# Editing a minibinder against a Chitinophaga MmcQ/YjbR family DNA-binding protein

Target sequence: MSLPEVQEVAHWGNPAFRTKRKIFVTLREKELQANFGFTPEEQAAFCGADSKSFVPVEGGWGRQGWTTVNLEKISEKMLVNALQSAWYNAAPPKLQAAFREKLE

Starting binder sequence: QSAGFSRRNARETFLRILRKALEESEESAKITFLLRDVLRFLRERGASDREVFEALAVIILIASTEEGRRALYELYRRYLRARARAR

Folding the sequences together gives this model.
């Protein structure tokens, strides 16, 4: 996949997507679910905005911001927003700075 | 208004949407900075945890439409410019 510094890897037999820094999303095809690496603030916002689609992962991973998404219920636009947020958190600092400058 | 996922197409559909998310214009795509600035702004003014989470959730909902994202981005850019001039 030719995307901005994104690689696909295997994670416990499931597709996972990462930057050089870390995995930001994993896909569970059989369950029609995906797990997203959000900050705790992003988790609260997405769960608050769309509680039918976003549910915190149980335990310590959930407290760190990891969130399960129900792919059957989420809209495409909301999924795009979630992917952009999780990817940005995993992006290298130089790339994060470049995006920040483009906002101004 | 679901994304159209089924077990038969889950991987293909996810990859298409992931590619779309990463290929969108950088100027229209980066809600993360807005959320962080709103969070900081509200905390500095003594907003409760509930008020902060509600505000962030509303921003996410508005950003879930193309028109809403453009409006949020334009307002945020104006805010950043105004803040820079106040220094």
């Amino acid at each position: 996949m030719s995307l901005p510094e994104v690689q696909e890897v295997a994670h416990w037999g499931n597709p996972a997507f990462r930057t050089k820094r870390k995995i930001f999303v994993t896909l569970r095809e059989k369950e029609l679910q995906a797990n997203f690496g959000f900050t705790p603030e992003e988790q609260a916002a997405f769960c608050g905005a769309d509680s039918k689609s976003f549910v915190p992962v149980e335990g310590g991973w959930g407290r760190q911001g990891w969130t399960t998404v129900n792919l059957e219920k989420i809209s495409e636009k909301m999924l795009v927003n979630a992917l952009q947020s999780a990817w940005y958190n995993a992006a290298p600092p130089k790339l994060q700075a470049a995006f920040r400058e483009k906002l101004e | 208004q679901s994304a159209g996922f089924s077990r038969r197409n889950a991987r293909e559909t996810f990859l298409r949407i992931l590619r779309k998310a990463l290929e969108e214009s950088e100027e229209s795509a980066k809600i993360t900075f807005l959320l962080r600035d709103v969070l900081r702004f509200l905390r500095e003014r003594g907003a409760s945890d509930r008020e902060v989470f509600e505000a962030l959730a509303v921003i996410i909902l508005i950003a879930s439409t193309e028109e809403g994202r453009r409006a949020l981005y334009e307002l945020y850019r104006r805010y950043l410019r105004a803040r820079a001039r106040a220094r």

All structures and changes in binding here are computed predictions, not measurements.

## I31→K and A57→S

What do two polar edits do to the starting binder, our first reference?

Prediction: The score is about the same, so the reference stays. K31 only grazes target N81 and Q84, where I31 has no steady partner. In helix 2, S57 trades alanine's contact with target G48 for a hydrogen bond to the A49 backbone.

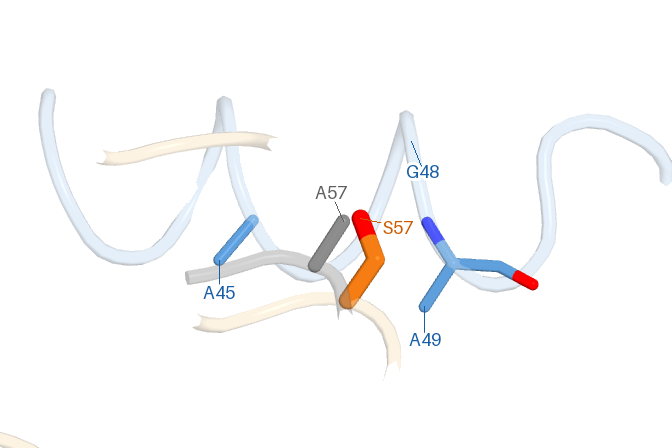
A57→S beside target A45, G48 and A49, with the old side chain gray, the new orange and target residues blue. The close-ups each come from a single predicted structure, whose polar contacts are dashed; the discussion ignores those that don't recur across predictions.

## K30→A

What happens when a helix 1 lysine shrinks to alanine?

Prediction: This design is superior by the score and becomes the reference. Both residues touch target L103, while binder R36 and D37 gain salt bridges to target E42 and R100, respectively. Removing a positive charge may help these neighbors pair up.

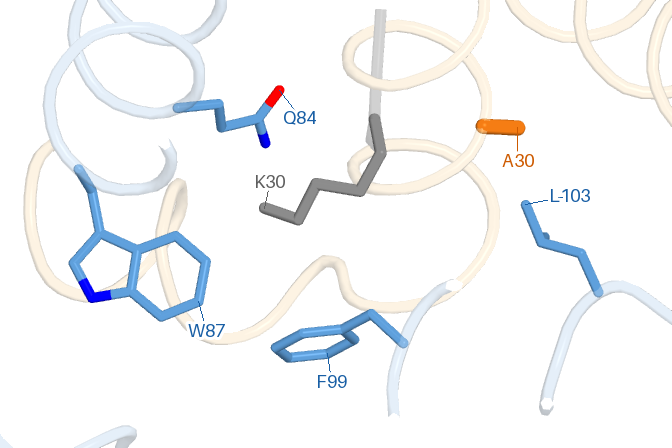
K30→A with target Q84, W87, F99 and L103.

## F5→A

Does the binder's opening loop need its aromatic ring?

Prediction: Alanine is inferior by the score. Phenylalanine lies against target L71 and L79, whereas alanine reaches only L71. Binder A3 and A10 also lose packing, suggesting that bulk here helps seat the surrounding segment.

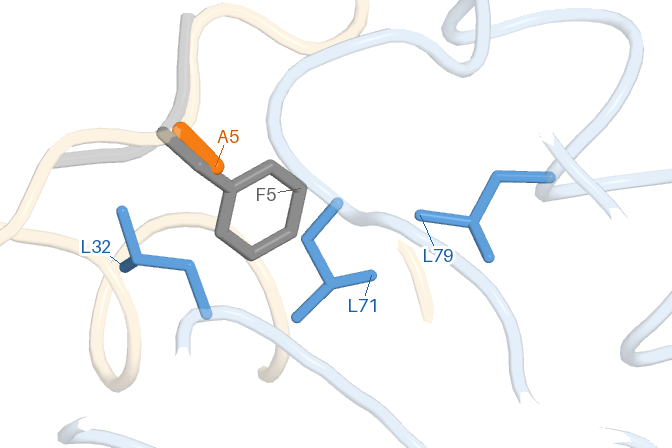
F5→A with target L32, L71 and L79.

## I60→F

How does a larger hydrophobic residue fare in helix 2?

Prediction: By the score, it is far inferior. Isoleucine nestles among target A45, F46, A49 and M78; phenylalanine keeps only F46 and A49. Binder E66 also loses its salt bridge to target K77. The rigid ring probably fits this patch poorly.

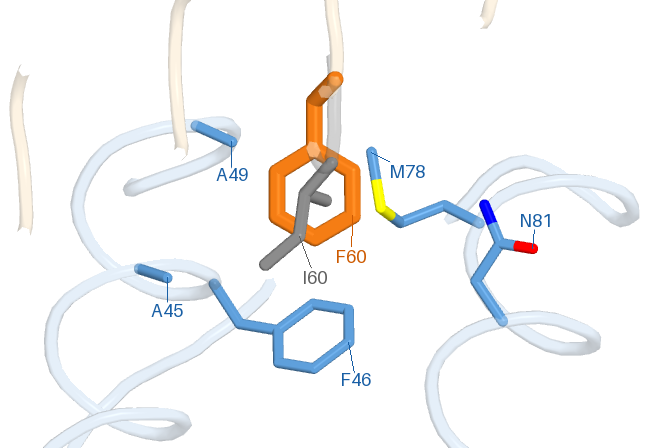
I60→F with target A45, F46, A49, M78 and N81.

## I60→V

What about a smaller residue there?

Prediction: Valine is inferior to the reference by the score. One carbon shorter, it retains target F46, A49 and M78 but misses A45. The salt bridge from binder R36 to target E42 also disappears.

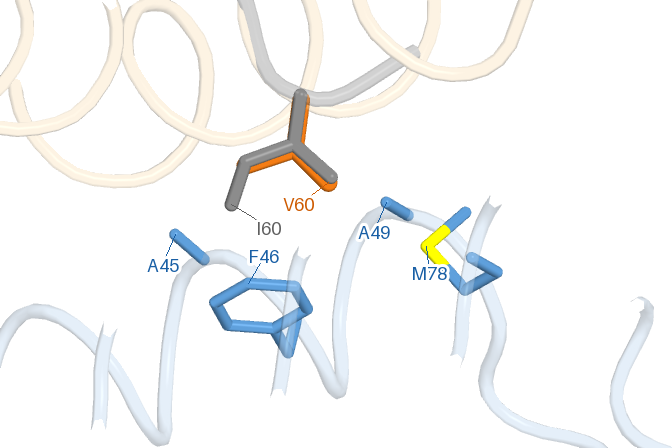
I60→V with target A45, F46, A49 and M78.

## F33→V and L80→T

What follows from trimming side chains in helices 1 and 3?

Prediction: The score hardly moves, and neither edit is kept. V33 retains target R100 and L103 but gives up the ring's contacts with Y88 and F99. T80 merely brushes target L103, against which leucine rests. These losses appear tolerable.

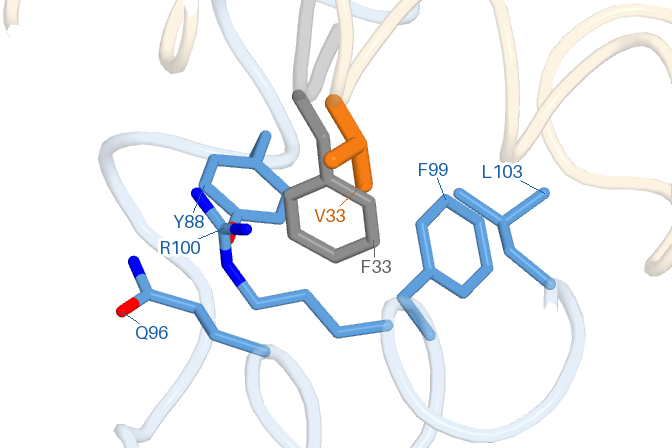
F33→V with target Y88, Q96, F99, R100 and L103.

## S28→G

How does removing a side chain from helix 1 play out?

Prediction: Glycine is superior by the score, giving a new reference. Serine's hydrogen bond to target Q84 goes, but binder A21 now packs against Q84 and the backbone of binder E24 hydrogen-bonds to it. Binder S25 also meets target W87. Glycine usually destabilizes helices, but here it may allow a closer fit.

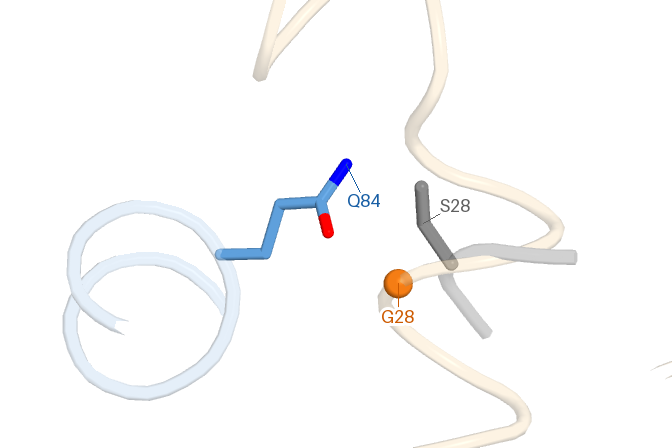
S28→G beside target Q84.

## L22→V and A63→H

What if position 22 shrinks while position 63 grows?

Prediction: The pair is inferior by the score. Leucine spans target L3, V6 and W87, while valine touches only W87. H63 hydrogen-bonds to target N81, as alanine's backbone does, but binder R69 loses its bonds to target N81 and Q84. Either edit could be responsible.

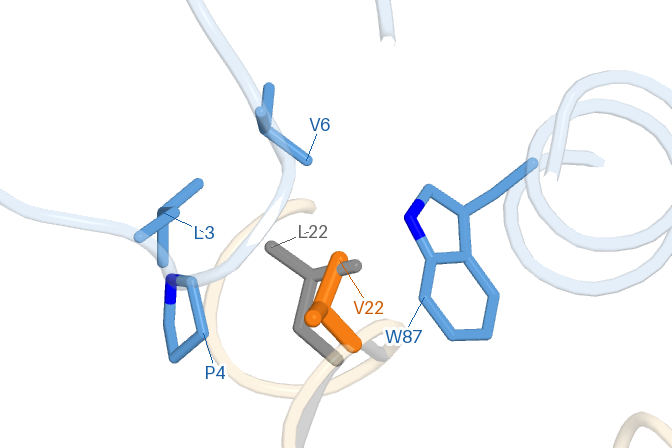
L22→V with target L3, P4, V6 and W87.

## F14→V and L15→F

Can the aromatic ring move one step along helix 1?

Prediction: The score rates this design inferior. F14 covers target F17, V25, L27 and L83; valine keeps only F17 and L27. F15 retains leucine's contact with target F17 and adds M1 and L3. That may not repay the lost packing, though neither edit is tested alone.

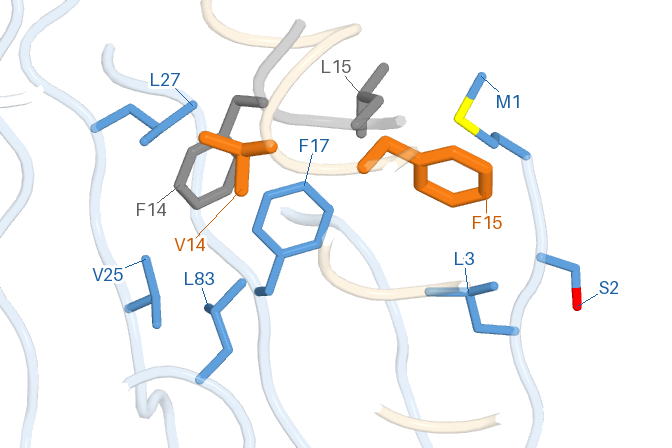
F14→V and L15→F with target M1, S2, L3, F17, V25, L27 and L83.

## I60→V alongside G28

How does valine fare now that the reference carries G28?

Prediction: This time the score is about level, and the reference keeps isoleucine. Valine holds the same target partners, A45, F46, A49 and M78, although binder L61 loses target A49. Retaining A45 may explain the difference from the earlier valine design.

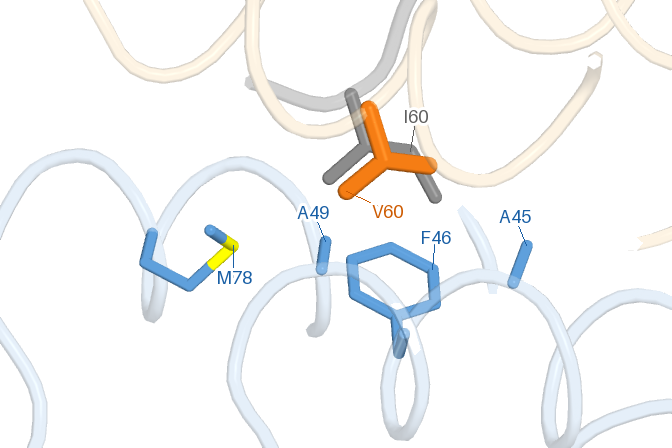
I60→V with target A45, F46, A49 and M78.

## F5→Y and G28→S

What comes of a loop tyrosine combined with a return to serine?

Prediction: The result is inferior by the score. Tyrosine keeps phenylalanine's contacts with target L71 and L79. Serine regains its hydrogen bond to target Q84, while binder A21 and E24 lose the Q84 contacts they gained with glycine. That reversal points toward serine, without clearing tyrosine.

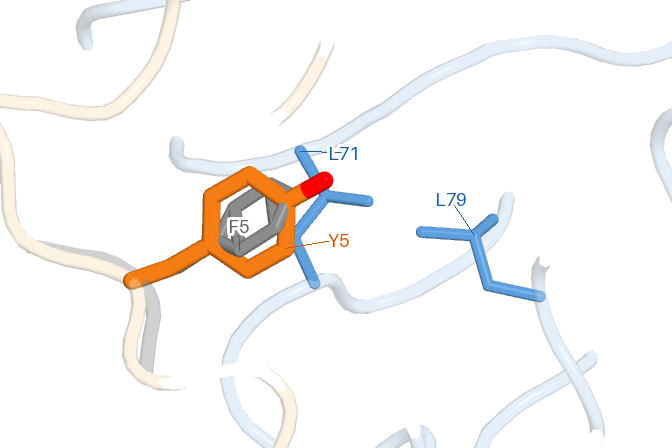
F5→Y with target L71 and L79.

## I17→M and Y73→F

Do conservative edits in helices 1 and 3 matter?

Prediction: This design roughly ties with the reference, which stays. Like the residues they replace, M17 touches target E76 and L79, and F73 touches target L103. Target E76 loses a salt bridge with binder K20 but gains a backbone hydrogen bond with binder Q1.

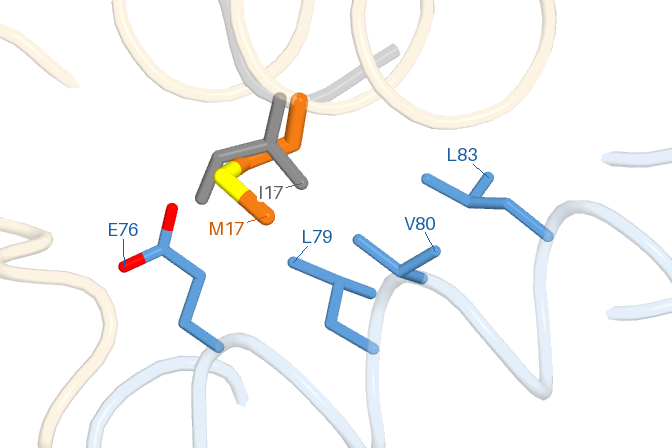
I17→M with target E76, L79, V80 and L83.

## F5→I and Y73→R

What is the effect of replacing two aromatic residues?

Prediction: The score is essentially unchanged, and neither edit carries forward. I5 keeps target L71 but not L79, and R73 gives up tyrosine's contact with target L103 without finding a steady replacement. Alanine at position 5 also misses L79, so that loss alone seems not to explain its result.

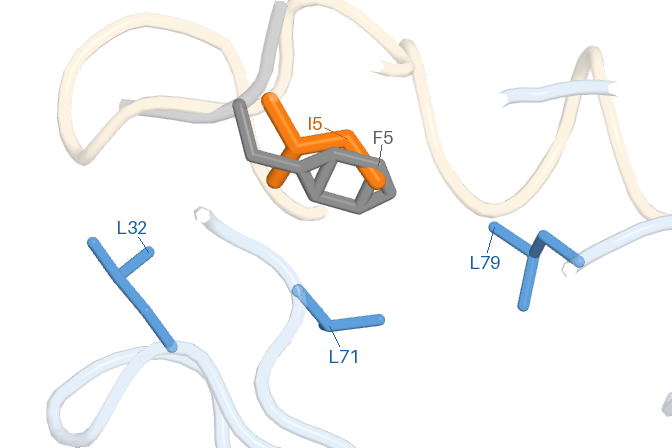
F5→I with target L32, L71 and L79.

## T32→I and L35→R

What if helix 1 gains a hydrophobic residue at one position and a charge at another?

Prediction: Together the edits are superior by the score, and both enter the reference. I32 adds target S85 to threonine's contact with Y88. Where L35 has no steady partner, R35 forms a salt bridge with target E42 and a hydrogen bond with S85. Packing, charge pairing or both may contribute.

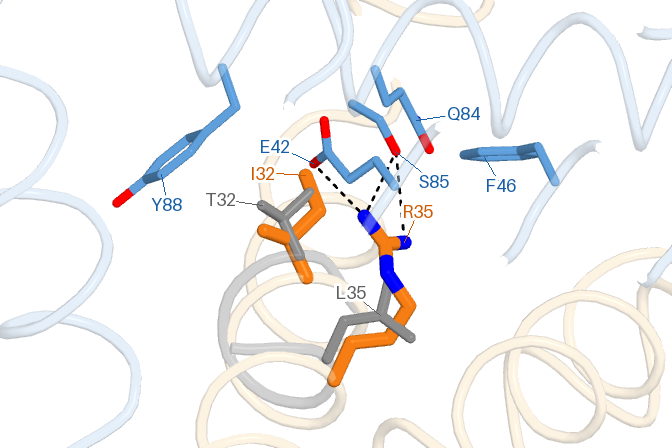
T32→I and L35→R with target E42, F46, Q84, S85 and Y88.

## F5→L

Can leucine stand in for the loop's phenylalanine?

Prediction: The two are comparable by the score, so F5 stays. Leucine touches target L71 and lets go of L79, as isoleucine does. A sizable hydrophobic side chain seems sufficient here.

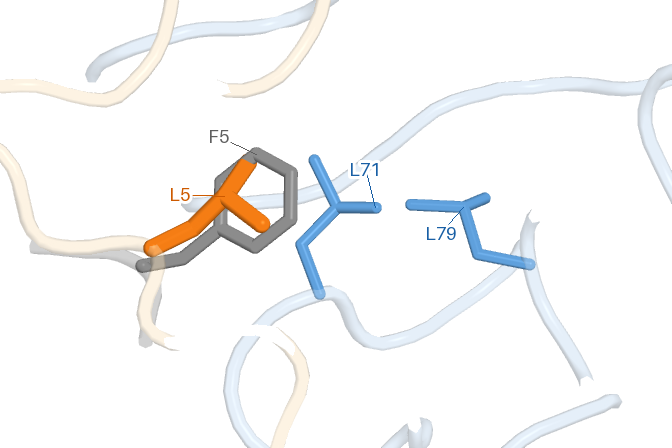
F5→L with target L71 and L79.

## F33→L

How does the same exchange fare in helix 1?

Prediction: There is little change in the score, and the reference stands. Leucine keeps target Y88 and R100 but loses F99 and L103, while binder I32 picks up target Q84. As with valine, the ring's wider reach appears dispensable.

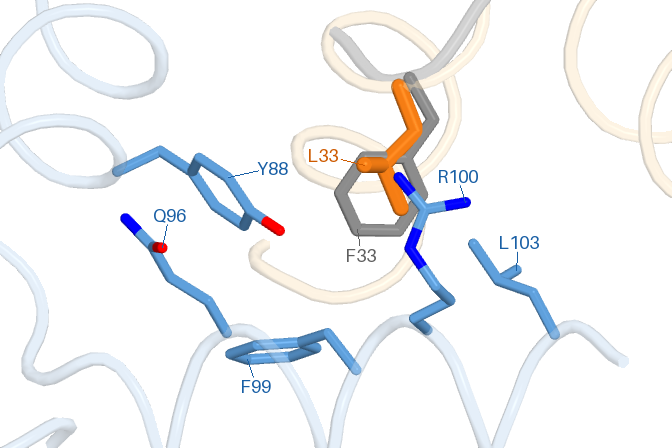
F33→L with target Y88, Q96, F99, R100 and L103.

## S28→G, K30→A, T32→I and L35→R together

The best design carries these four edits. It is far superior to the start by the score, and its interface is predicted with confidence.

Final binder sequence: QSAGFSRRNARETFLRILRKALEESEEGAAIIFLRRDVLRFLRERGASDREVFEALAVIILIASTEEGRRALYELYRRYLRARARAR

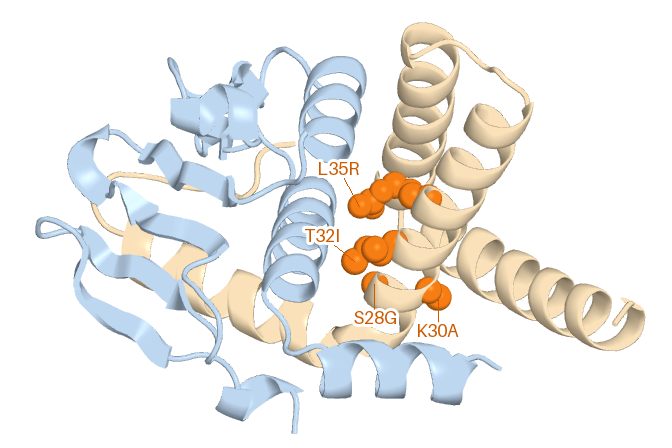
The final complex, with the target pale blue, the binder pale orange and side chains that differ from the start as orange spheres.

## What this target wants from a binder

The predictions favor hydrophobic side chains sized to their patches. Binder position 60 suits isoleucine against target A45, F46, A49 and M78, with valine tolerated in only one of two settings. Position 5 favors bulk against target L71, whether phenylalanine, leucine or apparently isoleucine. Binder F14, against target F17, V25, L27 and L83, and binder L22, against target L3, V6 and W87, look worth keeping, though that evidence comes from paired edits.

Farther along helix 1, the predictions favor small residues: glycine at 28 near target Q84 and alanine at 30 against target L103. They also favor the combination of binder I32, on target S85 and Y88, with a positively charged R35 facing target E42. Binder positions 33, 73 and 80 appear more forgiving.

The choices to avoid are phenylalanine at 60 above all, alanine at 5, a return to serine at 28 or lysine at 30, and probably valine at 14 or 22.